Engineer: Which surface does this minibinder cover on its target, a winged helix-turn-helix transcriptional regulator from Erythrobacteraceae?

Target: MEKMDVVAKLSALAQPTRLEIFLAIASAPNGITSTDVAEQTDTMPNNASVHLSILRNAGLVRSSKSGRSVTYRAELDALRSLSDFLRSAPD

Starting binder: SESEEERRADEIIARIAELIKSGKATPEELMRLFAELMEASPDFQREARRAARRLAELLGAGPEEEEKLLRLAKAILGPGRAEEYLRRLEEAQ

Predicted structure:
Amino acid sequence: MEKMDVVAKLSALAQPTRLEIFLAIASAPNGITSTDVAEQTDTMPNNASVHLSILRNAGLVRSSKSGRSVTYRAELDALRSLSDFLRSAPD
Amino acid sequence: SESEEERRADEIIARIAELIKSGKATPEELMRLFAELMEASPDFQREARRAARRLAELLGAGPEEEEKLLRLAKAILGPGRAEEYLRRLEEAQ
């Protein structure tokens, strides 16, 4: 992954509420609905929808429909790229 | 002497191996046990804290965000560590 792609993803995570939303998604092994994410993060539904769109556009989450609900999951390829980036920097 | 953290990690690894061998594990139970294992792993905790400091620099975050950045670091690093543990457990079979 280019450094610019990693920076774009990290920039999407720089907003505190959006970071909490991403963390709730990343902690749900079977995915989580937009309603449950809003509830778990104490975020108004319309605000959560905006944050989810930003996360999806940054490639950090993906959505899928199952019946009448939309389920969000973390993009494992994005997590792997971020992991590789963080491990490549010496401490 | 053996550290308490290492002894707990060994116990959790044995529990995971039993559940996998028995065929009774659910994805949710395995995820919970891997999370406990990573919390009990000093090497993982050091790596996560290092990554969290790197994230703080990159995001310009202050100390008030430290707990969230540690959680983010663990979310980023955790899946690869869990895959590594699973591979080692399968090789031990």
């Amino acid at each position: 992954m280019e450094k610019m792609d990693v920076v774009a993803k990290l920039s999407a995570l720089a907003q505190p509420t959006r970071l909490e939303i991403f963390l709730a998604i990343a902690s749900a092994p079977n995915g989580i609905t937009s309603t449950d994410v809003a509830e778990q993060t104490d975020t108004m539904p319309n605000n959560a929808s905006v944050h989810l769109s930003i996360l999806r556009n940054a490639g950090l989450v993906r959505s899928s429909k199952s019946g009448r609900s939309v389920t969000y999951r973390a993009e494992l390829d994005a997590l792997r790229s971020l992991s590789d980036f963080l491990r490549s920097a010496p401490d | 002497s053996e550290s308490e953290e290492e002894r707990r990690a060994d116990e959790i690894i044995a529990r995971i191996a039993e559940l996998i061998k028995s065929g009774k594990a659910t994805p949710e139970e395995l995820m919970r046990l891997f999370a406990e294992l990573m919390e009990a792993s000093p090497d993982f905790q050091r790596e996560a804290r290092r990554a969290a400091r790197r994230l703080a620099e990159l995001l310009g975050a202050g100390p008030e965000e430290e707990e969230k950045l540690l959680r983010l670091a663990k979310a980023i690093l955790g899946p690869g560590r869990a895959e590594e543990y699973l591979r080692r457990l399968e090789e031990a079979q």

Analyst: A largely hydrophobic, helical surface, including target Leu10, Leu13, Leu19, Leu23, Phe85 and Leu86, with charges at Glu20 and Arg87. Binder helices 3 and 4 do most of the covering. All structures and binding changes here are computed, not measured. Each candidate is compared with the parent sequence, the best design so far.

Engineer: Characterise the binding outcome of the binder replacements Ala51Phe + Arg54Ser.

Analyst: Greatly impaired binding is predicted. In helix 3, Ala51 sits against target Leu86, and Arg54 against target Phe85, Leu86 and Ala89. The candidate has no reliable pose. Phenylalanine may crowd the interface while serine gives up packing, but their effects are not separated.

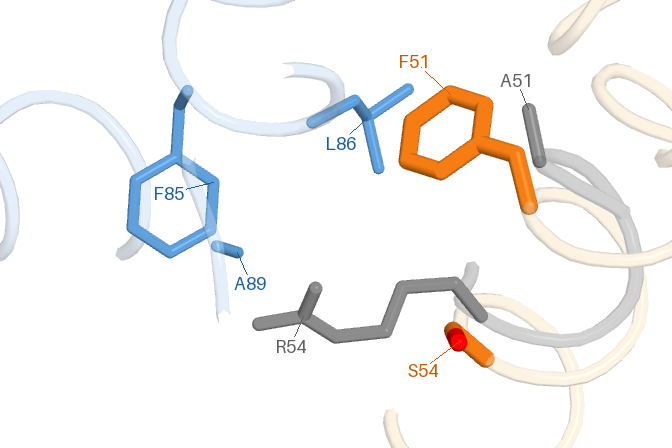
Ala51Phe + Arg54Ser, with old side chains gray, new ones orange, and target Phe85, Leu86 and Ala89 blue. Each close-up shows one of several predicted models, with close polar atoms joined by dashes; the text follows the consensus of the predictions, so the two can differ.

Engineer: Does Lys21Arg + Ala51Phe reduce affinity?

Analyst: Yes, predicted affinity drops sharply, again without a dependable pose. Lys21, in helix 1, has no lasting target contact, so suspicion falls on the large ring replacing alanine beside target Leu86.

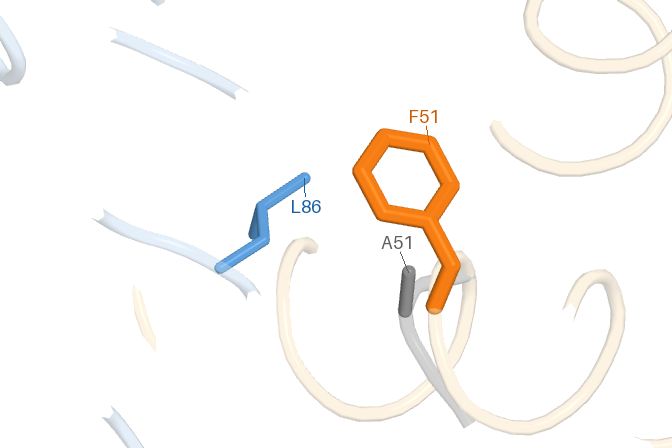
Ala51Phe near target Leu86, overlaid on the parent pose.

Engineer: What verdict would you give Ala51Phe + Glu57Lys?

Analyst: Unfavourable; predicted binding goes far down. Glu57, in helix 3, makes no consistent contact, and the candidate's placement is uncertain. All three failures share Ala51Phe, suggesting little room against target Leu86.

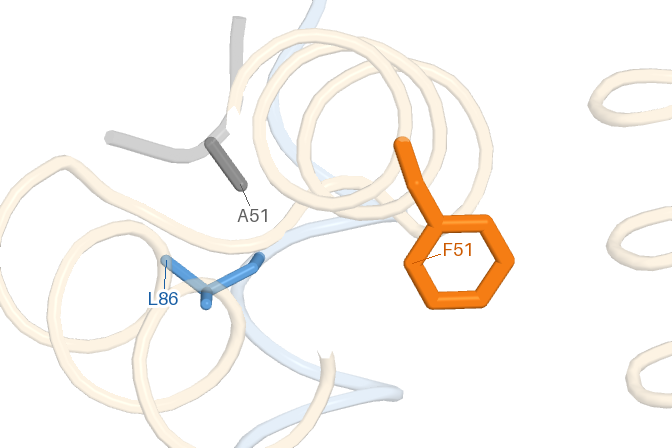
Ala51Phe superimposed on the parent pose beside target Leu86.

Engineer: Characterise the outcome of Leu69Ile + Pro79Phe.

Analyst: Improved binding is predicted, and both replacements carry forward. In helix 4, Pro79 only grazes target Leu79, whereas phenylalanine packs against target Leu23, Ala26 and Leu79. Binder position 69 loses its faint touch on target Leu19. Covering that hydrophobic patch plausibly helps, although the pose also shifts, bringing binder Pro27 onto target Glu20 and Ala24, and binder Met31 onto target Leu23.

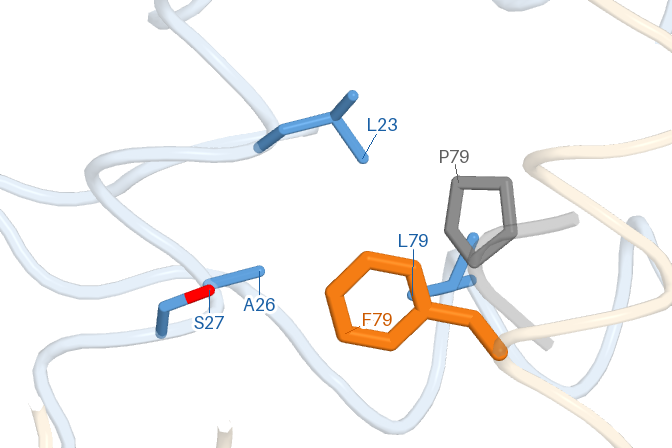
Pro79Phe with target Leu23, Ala26, Ser27 and Leu79, the old binder overlaid on the new pose.

Engineer: Does Arg32Lys + Glu47Asn reduce affinity?

Analyst: Yes, the predicted loss is large. Position 32, in helix 2, holds no stable contact either way. Glu47, in helix 3, forms a salt bridge with target Arg87, and the shorter, neutral asparagine loses contact. That missing charge pair is the likelier cause.

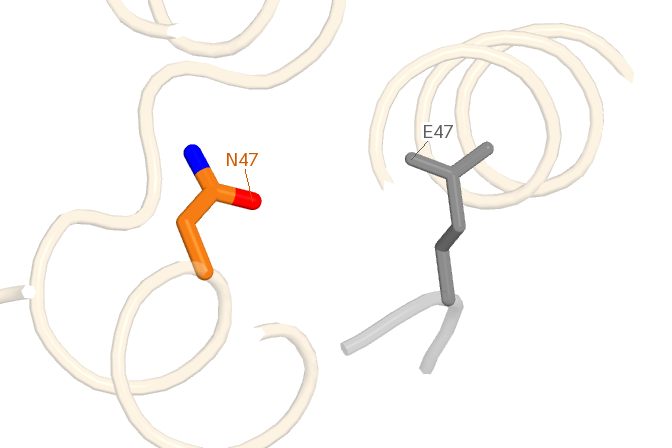
Glu47Asn, the old binder overlaid on the new pose, with no target residue near enough to draw.

Engineer: Your verdict on Ala40Lys + Lys68Gln?

Analyst: Favourable; modelled binding goes up, and both join the parent sequence. Position 40, in helix 2, engages the target with neither residue. In helix 4, Gln68 keeps the lysine's packing on target Pro16 and adds a hydrogen bond to the backbone of target Ala14. A neutral amide may suit this uncharged spot better.

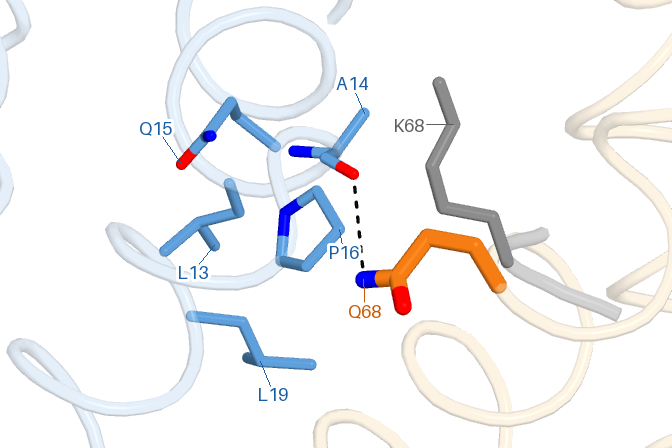
Lys68Gln beside target Ala14, Gln15 and Pro16.

Engineer: How would you characterise Glu57Lys + Gly80Gln?

Analyst: Improved binding is expected, so both are kept. Position 57 still lacks a regular partner. Gly80, in helix 4, scarcely reaches target Ser83, while glutamine lies against target Arg80 and Ser83, probably extending the interface along a polar edge. Binder Arg50 also gains a hydrogen bond to the backbone of target Arg87.

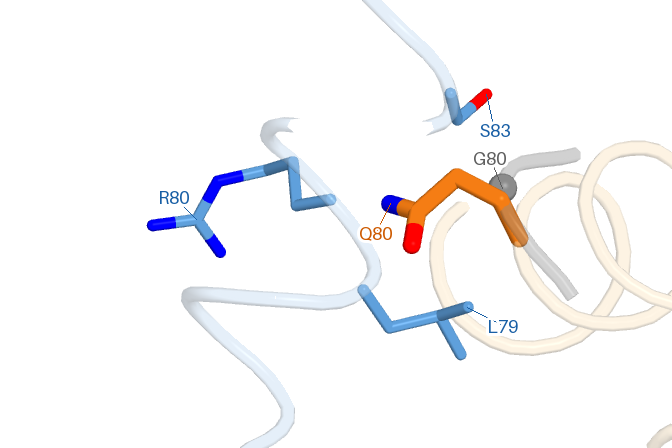
Gly80Gln with target Leu79, Arg80 and Ser83.

Engineer: Does Ile76Phe + Glu84Gln weaken binding?

Analyst: Yes, severely, in the prediction. In helix 4, Ile76 nestles among target Leu79, Leu82, Ser83 and Leu86, and Glu84 forms a salt bridge with target Arg87. No trustworthy pose remains. The ring may overfill its space, and the amide removes a charge; either could be responsible.

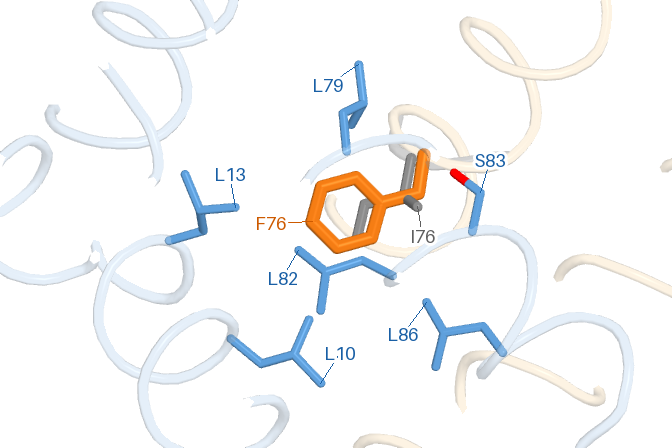
Ile76Phe among target Leu79, Leu82, Ser83 and Leu86.

Engineer: What is the verdict on Thr26Ser + Leu30Tyr?

Analyst: Unfavourable; computed binding falls steeply, with no settled pose. Binder loop residue Thr26 just brushes target Gln40, and Leu30, in helix 2, brushes target Leu23 and Ser27. Such light contacts do not explain the loss, though tyrosine might disturb the binder's own packing.

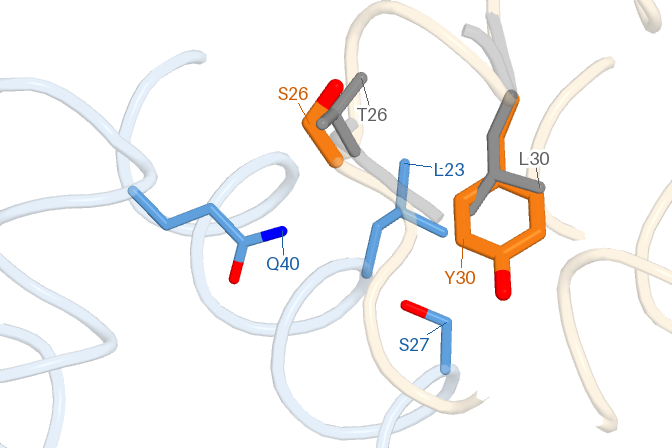
Thr26Ser + Leu30Tyr overlaid on the parent pose, with target Leu23, Ser27 and Gln40.

Engineer: Characterise the outcome of Leu30Val + Leu72Arg.

Analyst: Heavily impaired binding is predicted. Binder Leu30 is peripheral, but Leu72, in helix 4, rests on target Leu13 and Ala14. The candidate cannot be placed reliably. Burying arginine's charge against that nonpolar surface is probably costly, though valine may contribute.

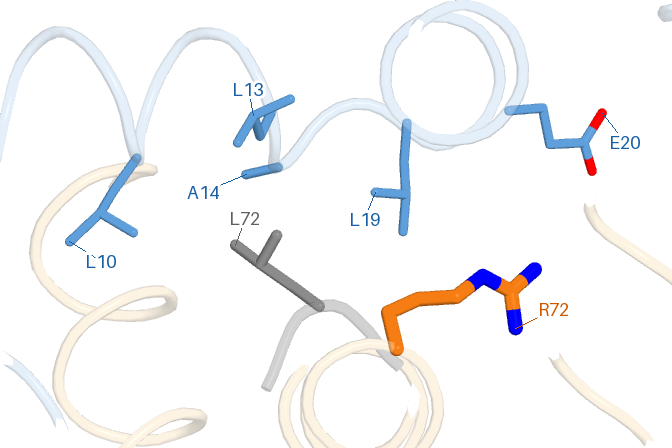
Leu72Arg overlaid on the parent pose, near target Leu10, Leu13, Ala14 and Leu19.

Engineer: Does Glu47Asp + Leu77Pro reduce affinity?

Analyst: Yes, expected affinity is far lower, and the pose is unresolved. Leu77 ordinarily packs against target Ser83 and Arg87; proline, lacking a backbone amide hydrogen, could disrupt helix 4 there. Aspartate keeps the charge of binder Glu47 but may fall short of target Arg87.

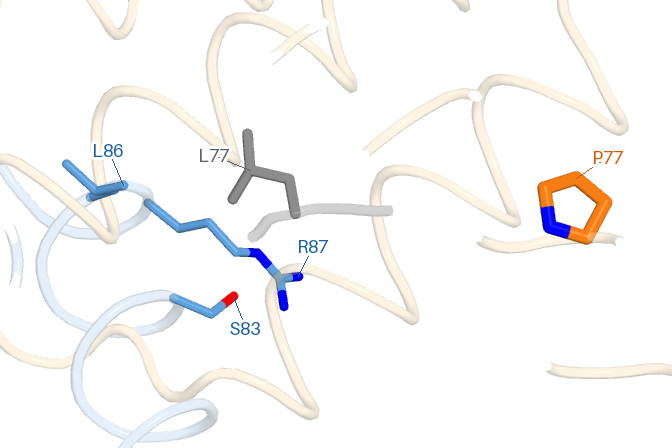
Leu77Pro overlaid on the parent pose, beside target Ser83, Leu86 and Arg87.

Engineer: What verdict would you give Ala75Phe + Leu77Asn?

Analyst: Unfavourable; predicted binding goes far down. In helix 4, Ala75 meets target Leu19 and Leu23, while phenylalanine meets target Phe22, Leu23 and Leu79. Asn77, however, loses the leucine's hold on target Arg87 and hardly reaches target Ser83, and binder Glu47 loses its salt bridge. Those losses may outweigh anything the ring offers.

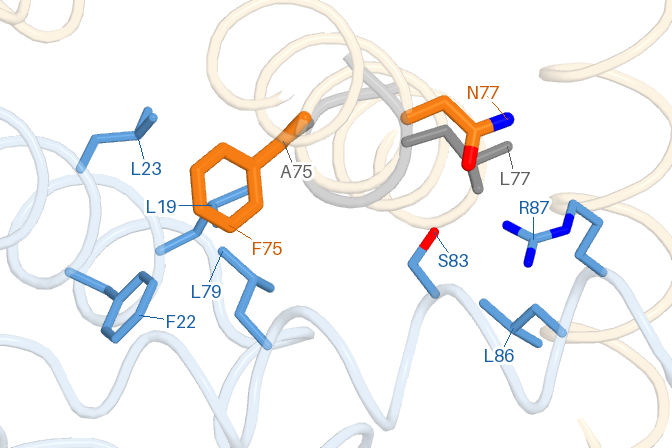
Ala75Phe + Leu77Asn with target Phe22, Leu23, Leu79, Ser83 and Arg87.

Engineer: Characterise the outcome of Leu72Val + Glu84Asp.

Analyst: Essentially unchanged binding is predicted, so the parent sequence stays. Val72 keeps target Leu13 but releases target Ala14, and Asp84 forms its salt bridge with target Arg80 instead of Arg87. Preserving hydrophobicity at one site and charge at the other apparently suffices.

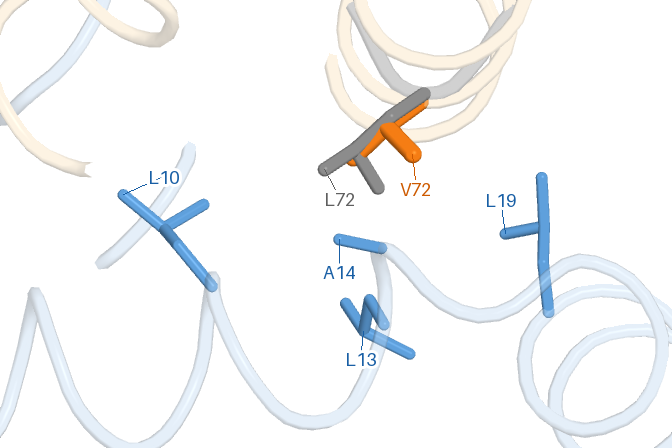
Leu72Val near target Leu10, Leu13, Ala14 and Leu19.

Engineer: Does Pro27Thr + Phe79Arg lower affinity?

Analyst: Yes, modelled affinity drops greatly. Pro27, in helix 2, lies against target Glu20, Ala24 and Gln40; threonine merely skims target Pro29. Arg79 leaves the phenylalanine's hydrophobic patch for target Leu76, and the binder shifts. A charged side chain probably suits that patch poorly, but both replacements surrender packing.

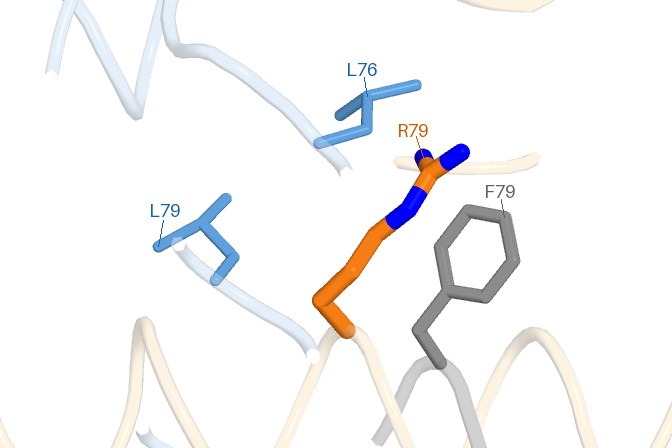
Phe79Arg with target Leu76 and Leu79, the old binder overlaid on the new pose.

Engineer: Your verdict on Ile76Val + Phe79Leu?

Analyst: Neutral; predicted binding is about flat, and neither is kept. Val76 loses target Leu79 but retains target Leu82, Ser83 and Leu86. Leucine at binder position 79 covers the same patch as phenylalanine and also reaches target Phe22. Hydrophobic character seems to matter more there than aromaticity.

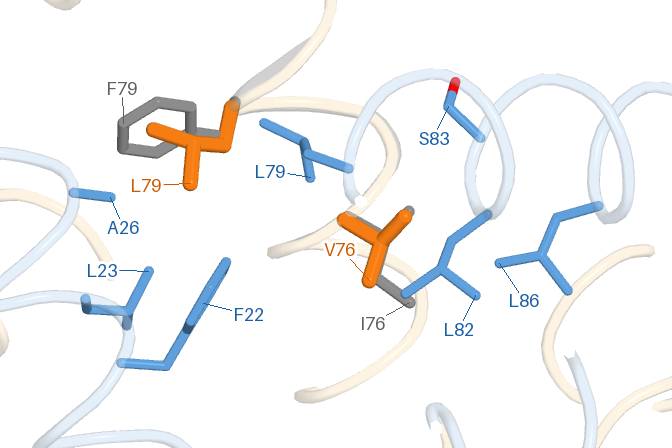
Ile76Val + Phe79Leu with target Phe22, Leu23, Ala26, Leu79, Leu82 and Leu86.

Engineer: How would you characterise Arg50Val + Leu72Pro?

Analyst: Strongly impaired binding is predicted. Arg50, in helix 3, hydrogen-bonds to the backbone of target Arg87 and Ala89, which valine's side chain cannot do. Pro72 keeps only target Leu13, but so does the tolerated valine there. The lost hydrogen bonds or proline's strain on helix 4 are therefore likelier causes, and binder Gln68 also loses its bond to target Ala14.

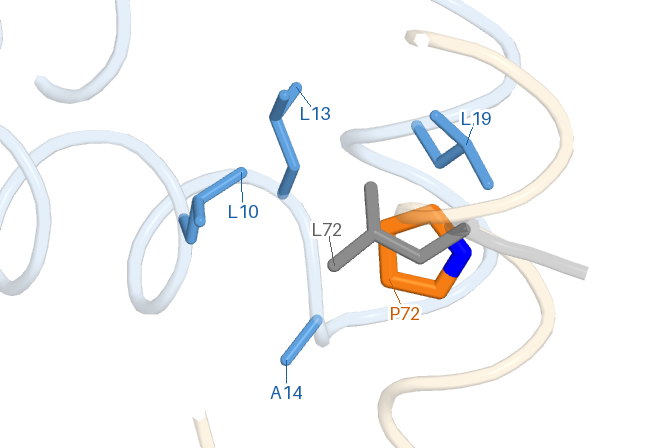
Leu72Pro beside target Leu10, Leu13, Ala14 and Leu19.

Engineer: Does Glu47Arg + Leu59Ile reduce affinity?

Analyst: Yes, computed affinity falls a long way, leaving no credible pose. Arginine would turn binder Glu47's attraction to target Arg87 into repulsion, a plausible cause. Leu59, in helix 3, touches target Leu10 and Ser11, where isoleucine's different branching might also fit poorly.

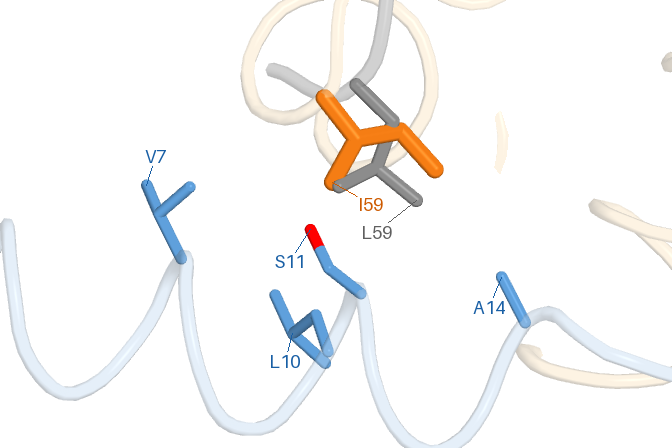
Leu59Ile with target Val7, Leu10, Ser11 and Ala14.

Engineer: Which design is best overall?

Analyst: The one carrying Ala40Lys + Glu57Lys + Lys68Gln + Leu69Ile + Pro79Phe + Gly80Gln. It is predicted to bind far better than the start, with a confidently modelled interface.

Its sequence is: SESEEERRADEIIARIAELIKSGKATPEELMRLFAELMEKSPDFQREARRAARRLAKLLGAGPEEEEQILRLAKAILGFQRAEEYLRRLEEAQ

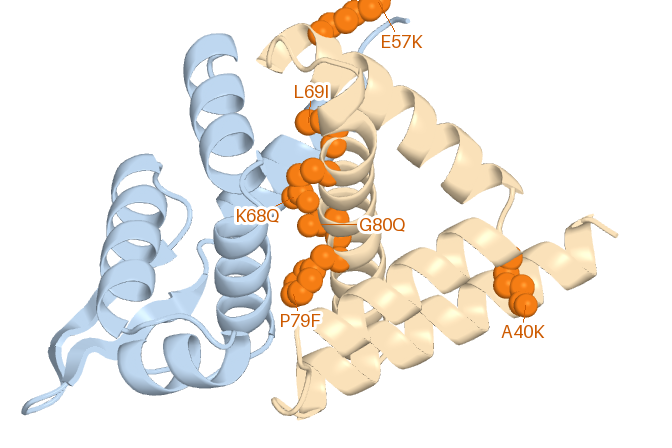
The final complex, with the target pale blue, the binder pale orange, and side chains differing from the start as orange spheres.

Engineer: What does this target want from a binder?

Analyst: The predictions favour a closely fitted hydrophobic centre. Binder positions 72 and 76 suit aliphatic side chains, facing target Leu13 and target Leu82 and Leu86 respectively. Position 79 suits phenylalanine or leucine over target Leu23, Ala26 and Leu79. Binder Ala51 appears best left small, and binder Leu77 left against target Ser83 and Arg87.

Around that centre, they favour binder Glu47 paired with target Arg87, an acid at binder position 84, Arg50 and Gln68 bonding to the target's backbone, and Gln80 along its polar edge. They disfavour bulky rings at binder positions 51 and 76, arginine at 72 or 79, proline at 72 or 77, and loss of the negative charge at 47. Because every candidate pairs two replacements, each of these single-position preferences remains an inference.